Redesigning a nanobody against UPF0102 protein B6259_05065

The target was UPF0102 protein B6259_05065 from Oscillospiraceae, and the sequence used may represent one domain of it.

Target sequence: MHRTGAVGEDFAAAYLQRKHCRIEARNYHSRYGEIDVIASNEIHLIFLEVKTRSANAMVSPLAAVTPQKQRRIFKTAQTYLMHFPTQLQPRFDVMGITVGKDGLTVLQYQYLKNAFTADGIS

The site combined a helix bearing Gln78 and Leu81, a loop containing Thr86 and Gln87, a strand running from Gln89 to Phe92, and Ala118 and Asp119 near the end of the chain. The binder was a nanobody of 117 residues, numbered here sequentially rather than by an antibody scheme.

Starting nanobody: QVQLVESGGGLVQAGGSLRLSCAASGINLDIGFMAWYRQDPGKQRALVARIYIGGITIYDDSVKGRFTISRDNAKNTVHLQMNSLKPEDTAVYYCNARGFGGRSNYWGQGTQVTVSS

Modelled complex:
Amino acid sequence: MHRTGAVGEDFAAAYLQRKHCRIEARNYHSRYGEIDVIASNEIHLIFLEVKTRSANAMVSPLAAVTPQKQRRIFKTAQTYLMHFPTQLQPRFDVMGITVGKDGLTVLQYQYLKNAFTADGIS
Amino acid sequence: QVQLVESGGGLVQAGGSLRLSCAASGINLDIGFMAWYRQDPGKQRALVARIYIGGITIYDDSVKGRFTISRDNAKNTVHLQMNSLKPEDTAVYYCNARGFGGRSNYWGQGTQVTVSS
């Protein structure tokens, strides 16, 4: 595991906790892939993909989550929902985190709520 | 007042198909998901399929690949396409709608599906 990835995931979990979400799981795995953070509030069950980039990244956080990756995230979320049924509404979010040259300093972030849906992937 | 009305049930031979529909009326609420449940005699209702806003779907293992849940873009109607029907699919099928955060819970009256061998 890269130190940079762990920094981004820790930052994302702390961000969601500051937004009064409960962290339900981190690095949830299925045979189809994994989801970086799963969190909940009173309305939503949030499946969060975290993308950590260097300061000069030119690609938006959403563009870095390809249709193929979105499909793997959907299948992994379906696996989770079969094991942990909920009345909360699933929401797929993406967080982009820009780190400095040391790979440890968070310079900025962008959080995209409801970044993609199953209806948006053909 | 929210009302769910199922249709499309009936008698069909094994291997056949049926399409169930559930029309929701009186909905001015944000519905989080819609689902189909079925109830065998003497048992509790069991989930068959669920569809959330945004299109994510959940299926019971016994119907995967044979049943498809879908939702109209108008969000007032949900369908269950049932293919390759088996006698063990015989049950009363219920439409269910659930509001965001699980606060509202609506059920239809049920529609009978009977699959003859």

No binder was made or assayed, so all structures and binding effects are predictions. Each design was built on, and compared with, the best one so far, called the incumbent.

The first design swapped glycine 54 to arginine in the binder's CDR2 loop. The glycine backbone had hydrogen-bonded to the backbone of target Ala118 and Asp119. The result was a poorer predicted binder. It had no reliable pose, and arginine may have crowded this close approach of the two chains.

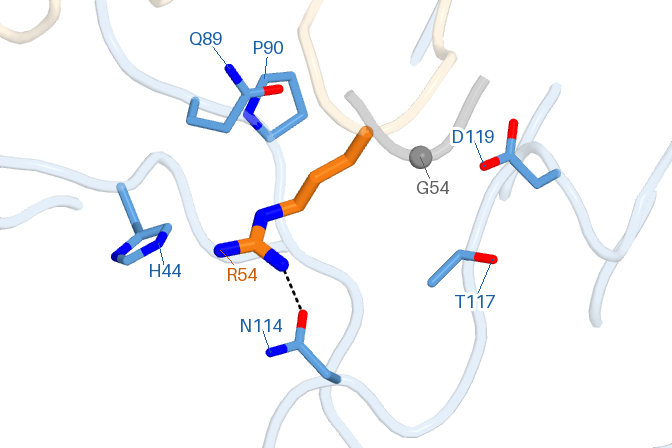
Glycine 54 to arginine near target Gln89 and Asp119, with the old side chain gray, the new one orange and target residues blue. In every panel, a dashed line is a polar contact in that particular model; the text goes by what most predictions agree on, which may be fewer bonds.

The same backbone-bonded position was next changed from glycine 54 to isoleucine. The modelled interaction became much weaker, and the pose uncertain. Isoleucine branches next to the main chain, which could have restricted a conformation open to glycine.

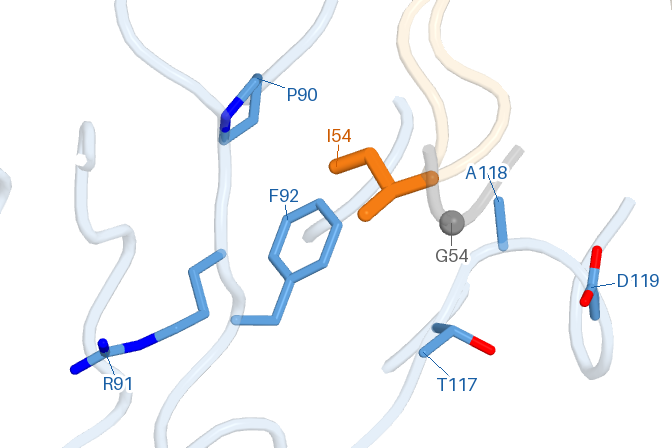
Glycine 54 to isoleucine near target Ala118 and Asp119.

In CDR1, a design swapped phenylalanine 33 to tyrosine, altering a ring that had rested against target Gln87. Predicted binding was essentially unchanged, and the incumbent stayed. Tyrosine made the same contact, its hydroxyl apparently adding nothing.

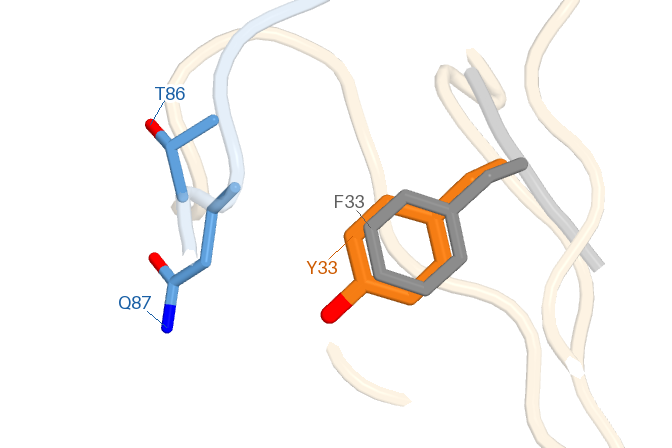
Phenylalanine 33 to tyrosine beside target Thr86 and Gln87.

Two swaps then came together, isoleucine 53 to glutamate and glycine 54 to isoleucine. The old backbones had bonded to target Gln89 and to target Ala118 and Asp119, respectively. The pair was expected to reduce affinity. The penalty was smaller than for Ile54 alone, but with no dependable pose the difference went unexplained.

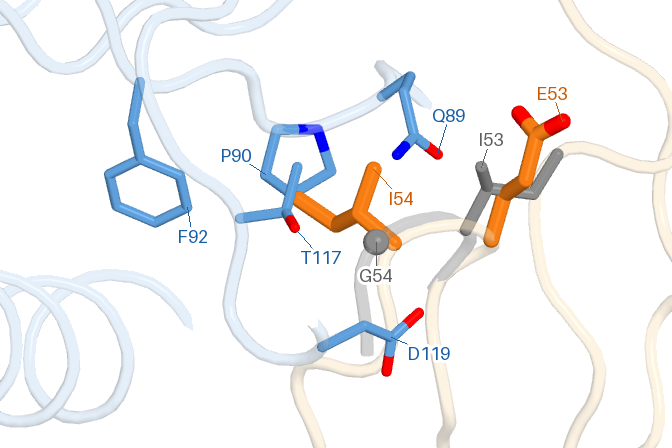
Isoleucine 53 to glutamate and glycine 54 to isoleucine, overlaid on the earlier pose near target Gln89 and Asp119.

Another design enlarged the ring touching target Gln87 by swapping phenylalanine 33 to tryptophan. The modelled interaction was about as strong as before, and the swap was not kept. Tryptophan only grazed target Gln87 and Gln89, suggesting that ring packing here contributed little.

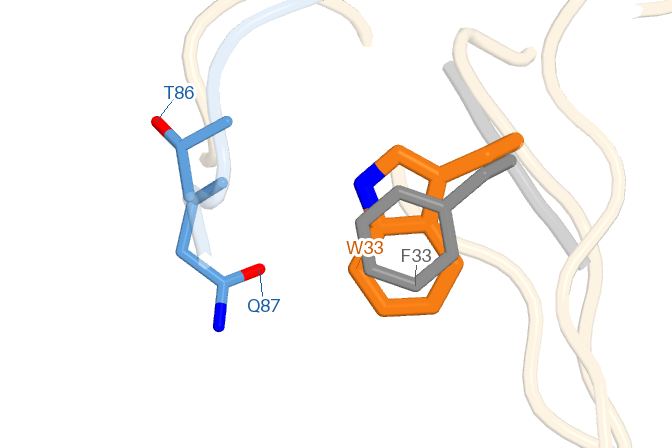
Phenylalanine 33 to tryptophan beside target Thr86 and Gln87.

In CDR2 came tyrosine 52 to asparagine. The tyrosine had hydrogen-bonded to the backbone of target Thr86 and packed against target Gln89 and Pro90. This was a far poorer predicted binder, with no settled pose. Asparagine can form hydrogen bonds, but probably lacked the ring's reach and surface.

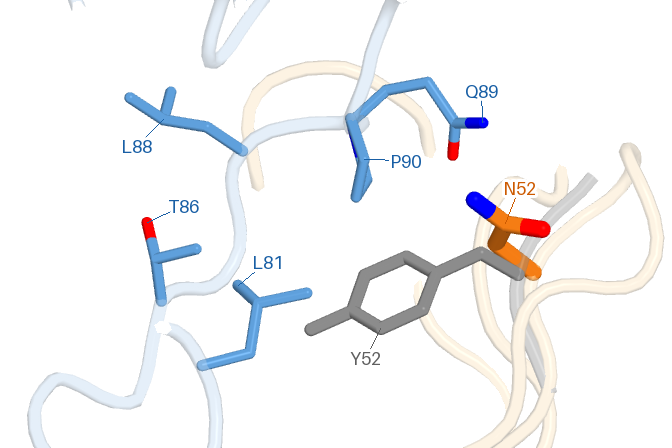
Tyrosine 52 to asparagine, overlaid on the earlier pose near target Thr86, Gln89 and Pro90.

The next design paired tyrosine 52 to aspartate with glycine 101 to threonine. The tyrosine made the contacts just described, while the CDR3 glycine had only brushed target Glu42, Ile43, Gln87 and Leu88. Expected affinity fell sharply. No pose was trustworthy, and although losing the ring was a plausible cause, the swaps could not be separated.

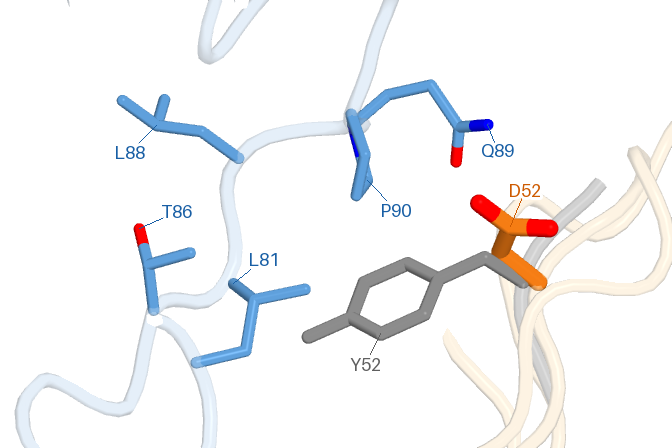
Tyrosine 52 to aspartate, overlaid on the earlier pose near target Thr86 and Pro90.

Swapping tyrosine 52 to methionine put a flexible, nonpolar chain where the ring had met target Gln89 and Pro90. The modelled interaction weakened greatly. The binder could not be placed with confidence, and hydrophobicity alone seemed insufficient at this position.

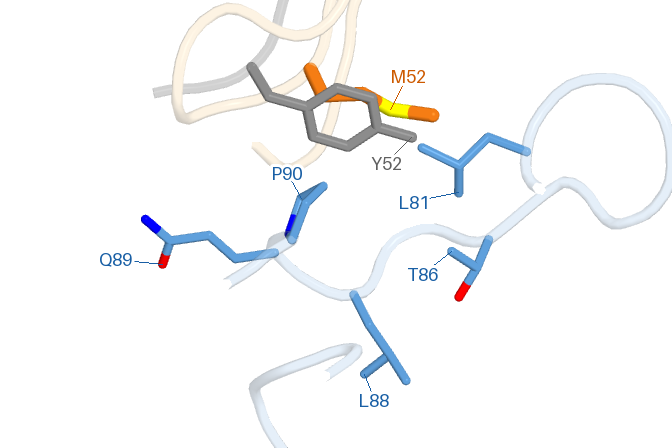
Tyrosine 52 to methionine near target Leu81, Gln89 and Pro90.

Tyrosine 52 to histidine was then combined with glycine 55 to tyrosine. The first changed the ring lying on target Gln89 and Pro90, and the second replaced a residue in faint contact with target Ala118 and Asp119. A large loss of affinity was predicted. With the pose unresolved, either the smaller ring at 52 or the bulk at 55 could have been responsible.

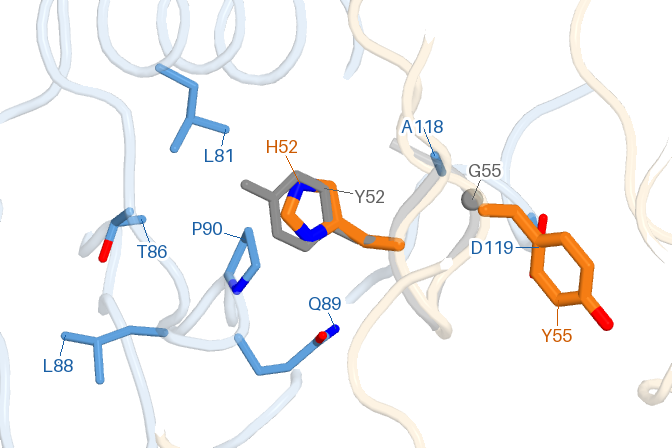
Tyrosine 52 to histidine and glycine 55 to tyrosine, overlaid on the earlier pose near target Pro90, Ala118 and Asp119.

With tyrosine 52 to lysine, a long, charged chain replaced the residue that had reached target Thr86, Gln89 and Pro90. The design was a much poorer predicted binder and lacked a convincing pose. Like asparagine and methionine, lysine presumably could not reproduce a broad, rigid packing face.

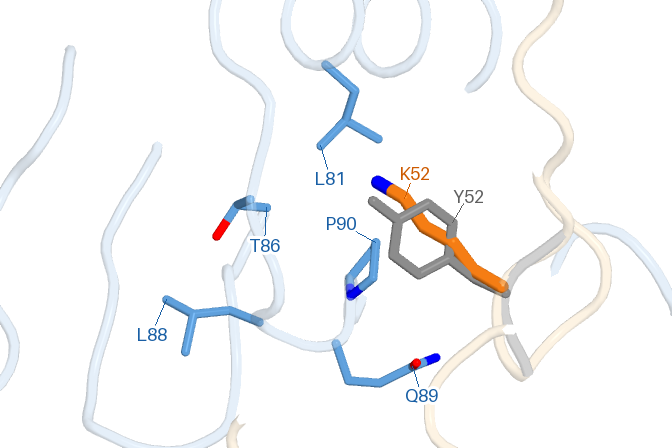
Tyrosine 52 to lysine, overlaid on the earlier pose near target Thr86, Gln89 and Pro90.

Further along CDR2, isoleucine 56 to glycine removed a side chain that had nestled among target Ala77, Gln78, Pro90 and Phe92. This was expected to reduce affinity severely. The pose became doubtful, probably because a largely nonpolar hollow between helix and strand was left unfilled.

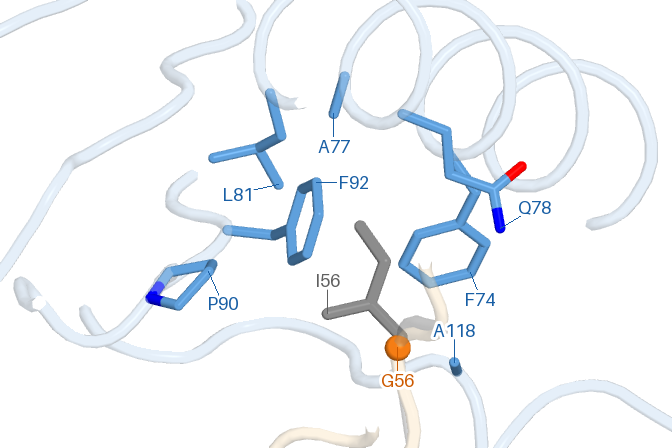
Isoleucine 56 to glycine, overlaid on the earlier pose near target Ala77, Gln78, Pro90 and Phe92.

One design joined isoleucine 53 to valine with glycine 55 to proline. The isoleucine backbone had bonded to target Gln89, and the glycine had skimmed target Ala118 and Asp119. The modelled interaction got weaker, with no firm pose. Proline may have distorted the loop, though neither swap was examined alone.

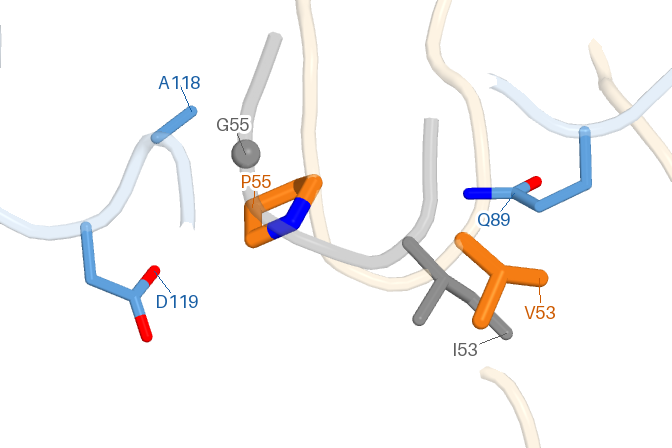
Isoleucine 53 to valine and glycine 55 to proline near target Gln89, Ala118 and Asp119.

Glycine 54 to lysine placed a positive charge at the backbone contact with target Ala118 and Asp119. Predicted binding deteriorated markedly. The pose was unreliable, and any attraction to the aspartate apparently failed to offset the added bulk.

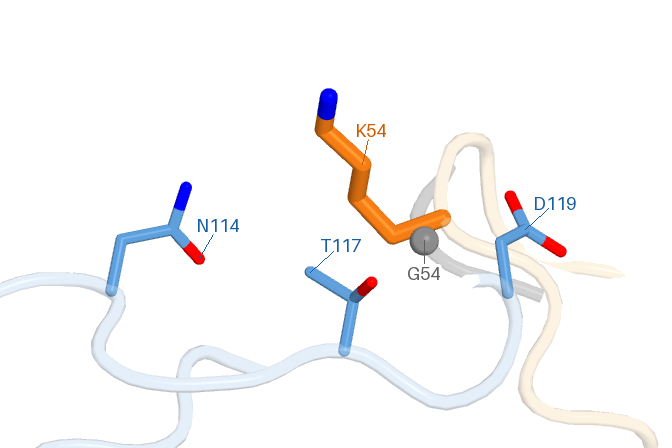
Glycine 54 to lysine, overlaid on the earlier pose near target Thr117 and Asp119.

Isoleucine 58 to tyrosine enlarged a CDR2 residue that had leaned on target Leu81. This gave a poorer predicted binder. No secure pose emerged, but the ring may have fitted the helix surface less well than a compact aliphatic group.

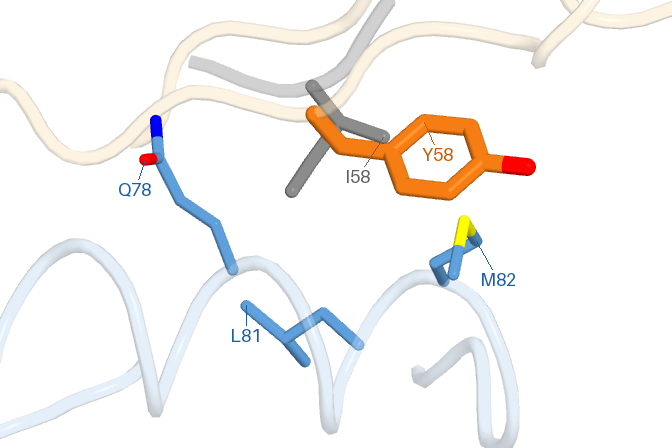
Isoleucine 58 to tyrosine near target Gln78, Leu81 and Met82.

Glycine 54 to threonine introduced a small polar side chain where the backbone had met target Ala118 and Asp119. The modelled interaction was far weaker and its geometry uncertain. Since charged, nonpolar and polar replacements had all fared badly, the position probably needed glycine's small size or backbone freedom.

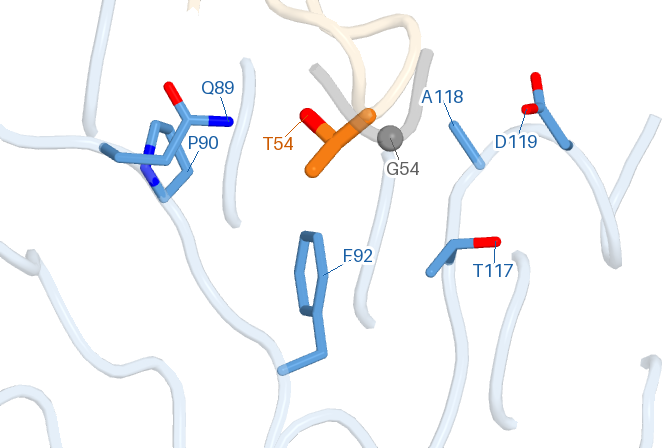
Glycine 54 to threonine near target Thr117, Ala118 and Asp119.

Phenylalanine 33 to aspartate exchanged the ring on target Gln87 for a short acid. This was a better predicted binder and became the incumbent. Asp33 hydrogen-bonded to target Gln89, and binder Arg98 gained a bond to the backbone of target Thr86. Meanwhile, binder Tyr52 lost its bond to that backbone, and binder Ile53 lost its bond to target Gln89. A carboxylate, which readily accepts a hydrogen bond from glutamine, seemed to suit this polar patch better than any of the three rings.

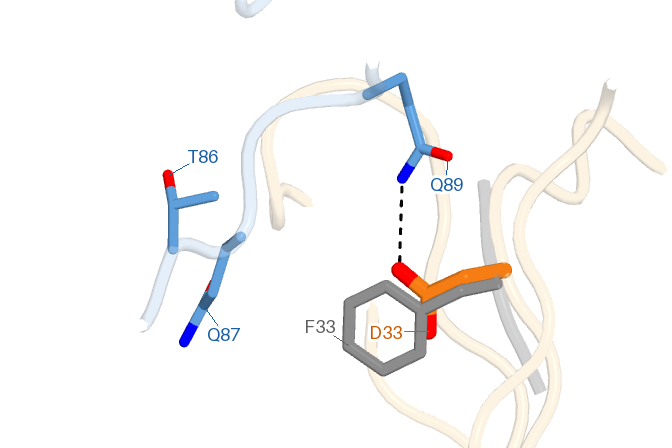
Phenylalanine 33 to aspartate near target Thr86, Gln87 and Gln89.

On that background, aspartate 33 to asparagine was combined with isoleucine 56 to threonine. The aspartate had bonded to target Gln89, and the isoleucine had packed against target Phe74, Gln78, Phe92 and Ala118. Expected affinity dropped steeply, so both were discarded. The pose was indeterminate, and the cause could have been the lost charge, a hydroxyl in the nonpolar hollow, or both.

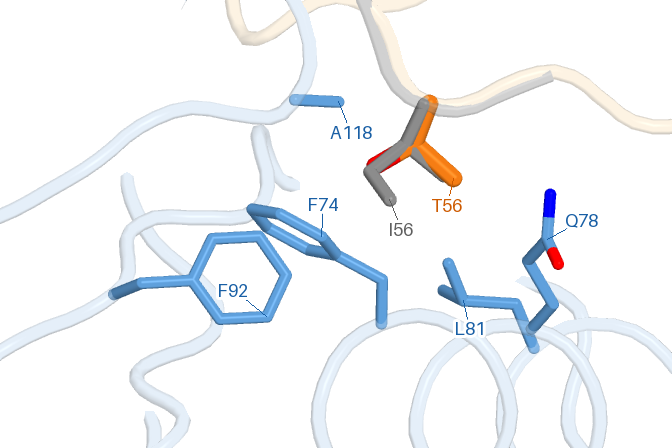
Isoleucine 56 to threonine, overlaid on the earlier pose near target Phe74, Gln78 and Phe92.

Tyrosine 59 to tryptophan in CDR2 was tried with glycine 101 to arginine in CDR3. The tyrosine had made no consistent target contact, and the glycine had lightly touched target Glu42, Ile43 and Gln87. The modelled interaction got stronger, and both swaps were carried forward. Trp59 packed on target Gln78 and Met82, whereas Arg101 merely grazed target Ile43. Binder Tyr52 regained its bond to target Thr86, binder Ile56 reached target Leu81, and binder Thr57 gained a bond to target Gln78. The larger ring may have extended the interface along the helix, but its effect was not isolated.

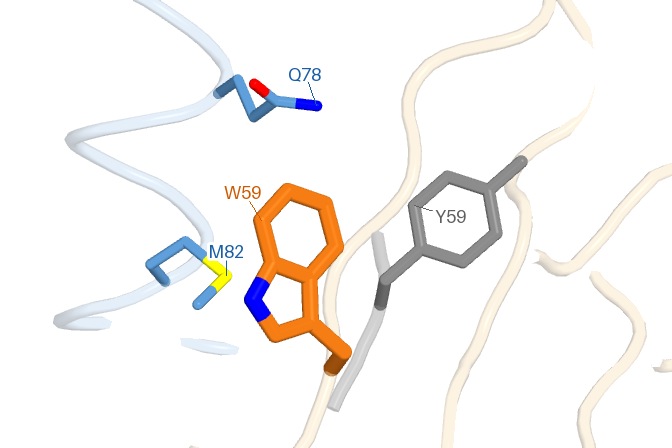
Tyrosine 59 to tryptophan beside target Gln78 and Met82.

Isoleucine 56 to leucine reshaped a side chain that, in the incumbent, lay against target Gln78 and Leu81. The swap was expected to enhance affinity and was kept. Leu56 contacted target Phe74, Gln78, Pro90 and Phe92, so branching farther from the backbone probably let it fill the hollow better. The gain came although the newly acquired bonds of binder Tyr52 and Thr57 were lost and framework Lys64 approached the like-charged target Arg31.

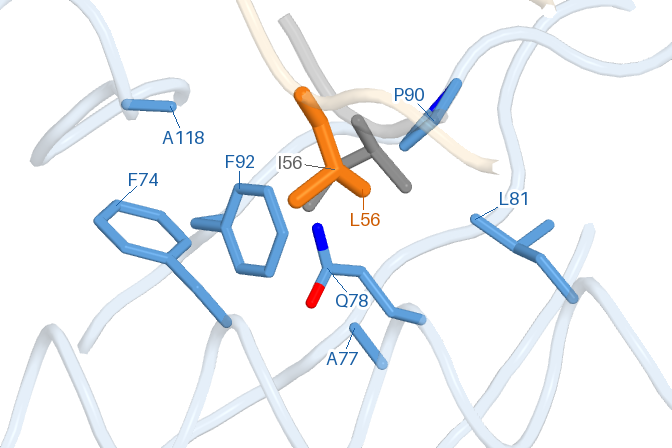
Isoleucine 56 to leucine among target Phe74, Gln78, Pro90 and Phe92.

This design, carrying Asp33, Leu56, Trp59 and Arg101, was the best overall. It was a far better predicted binder than the starting nanobody, and its interface was modelled with confidence.

Final nanobody: QVQLVESGGGLVQAGGSLRLSCAASGINLDIGDMAWYRQDPGKQRALVARIYIGGLTIWDDSVKGRFTISRDNAKNTVHLQMNSLKPEDTAVYYCNARGFRGRSNYWGQGTQVTVSS

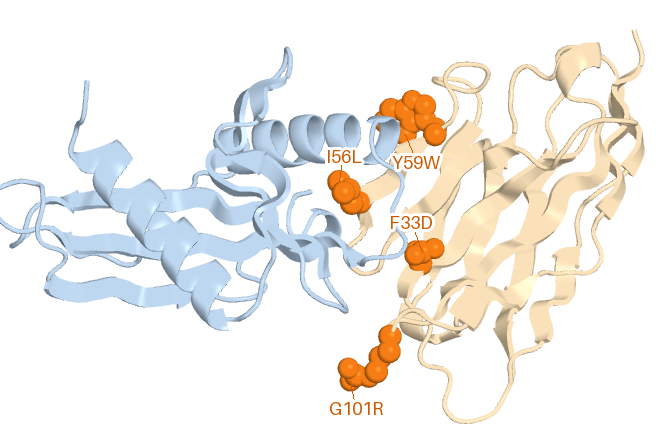
The final complex, with the target pale blue, the binder pale orange and side chains that differ from the start as orange spheres.

The predictions favored an interface carried mainly by CDR2. They favored glycine at binder position 54, bonded to the backbone of target Ala118 and Asp119, and leucine at 56, in the hollow by target Phe74, Pro90 and Phe92. Tyrosine was preferred at 52, seemingly for its packing, since it finally lay on target Leu81 and Pro90 without its hydrogen bond. Along the target helix, binder Thr57 kept a backbone bond to Gln78, while binder Ile58 and, with less certain benefit, Trp59 covered Gln78 and Met82.

On the polar side, the predictions favored aspartate at binder position 33, facing target Gln89. In CDR3, Arg98 bonded to target Thr86 and Phe100 packed on target Ile43, His44 and Gln89, though neither was varied. They argued against adding a side chain at 54, replacing Tyr52, removing the side chain at 56 or putting tyrosine at 58. Changes at 53 and 55 appeared only in unfavorable pairs, so the case against them was less clear.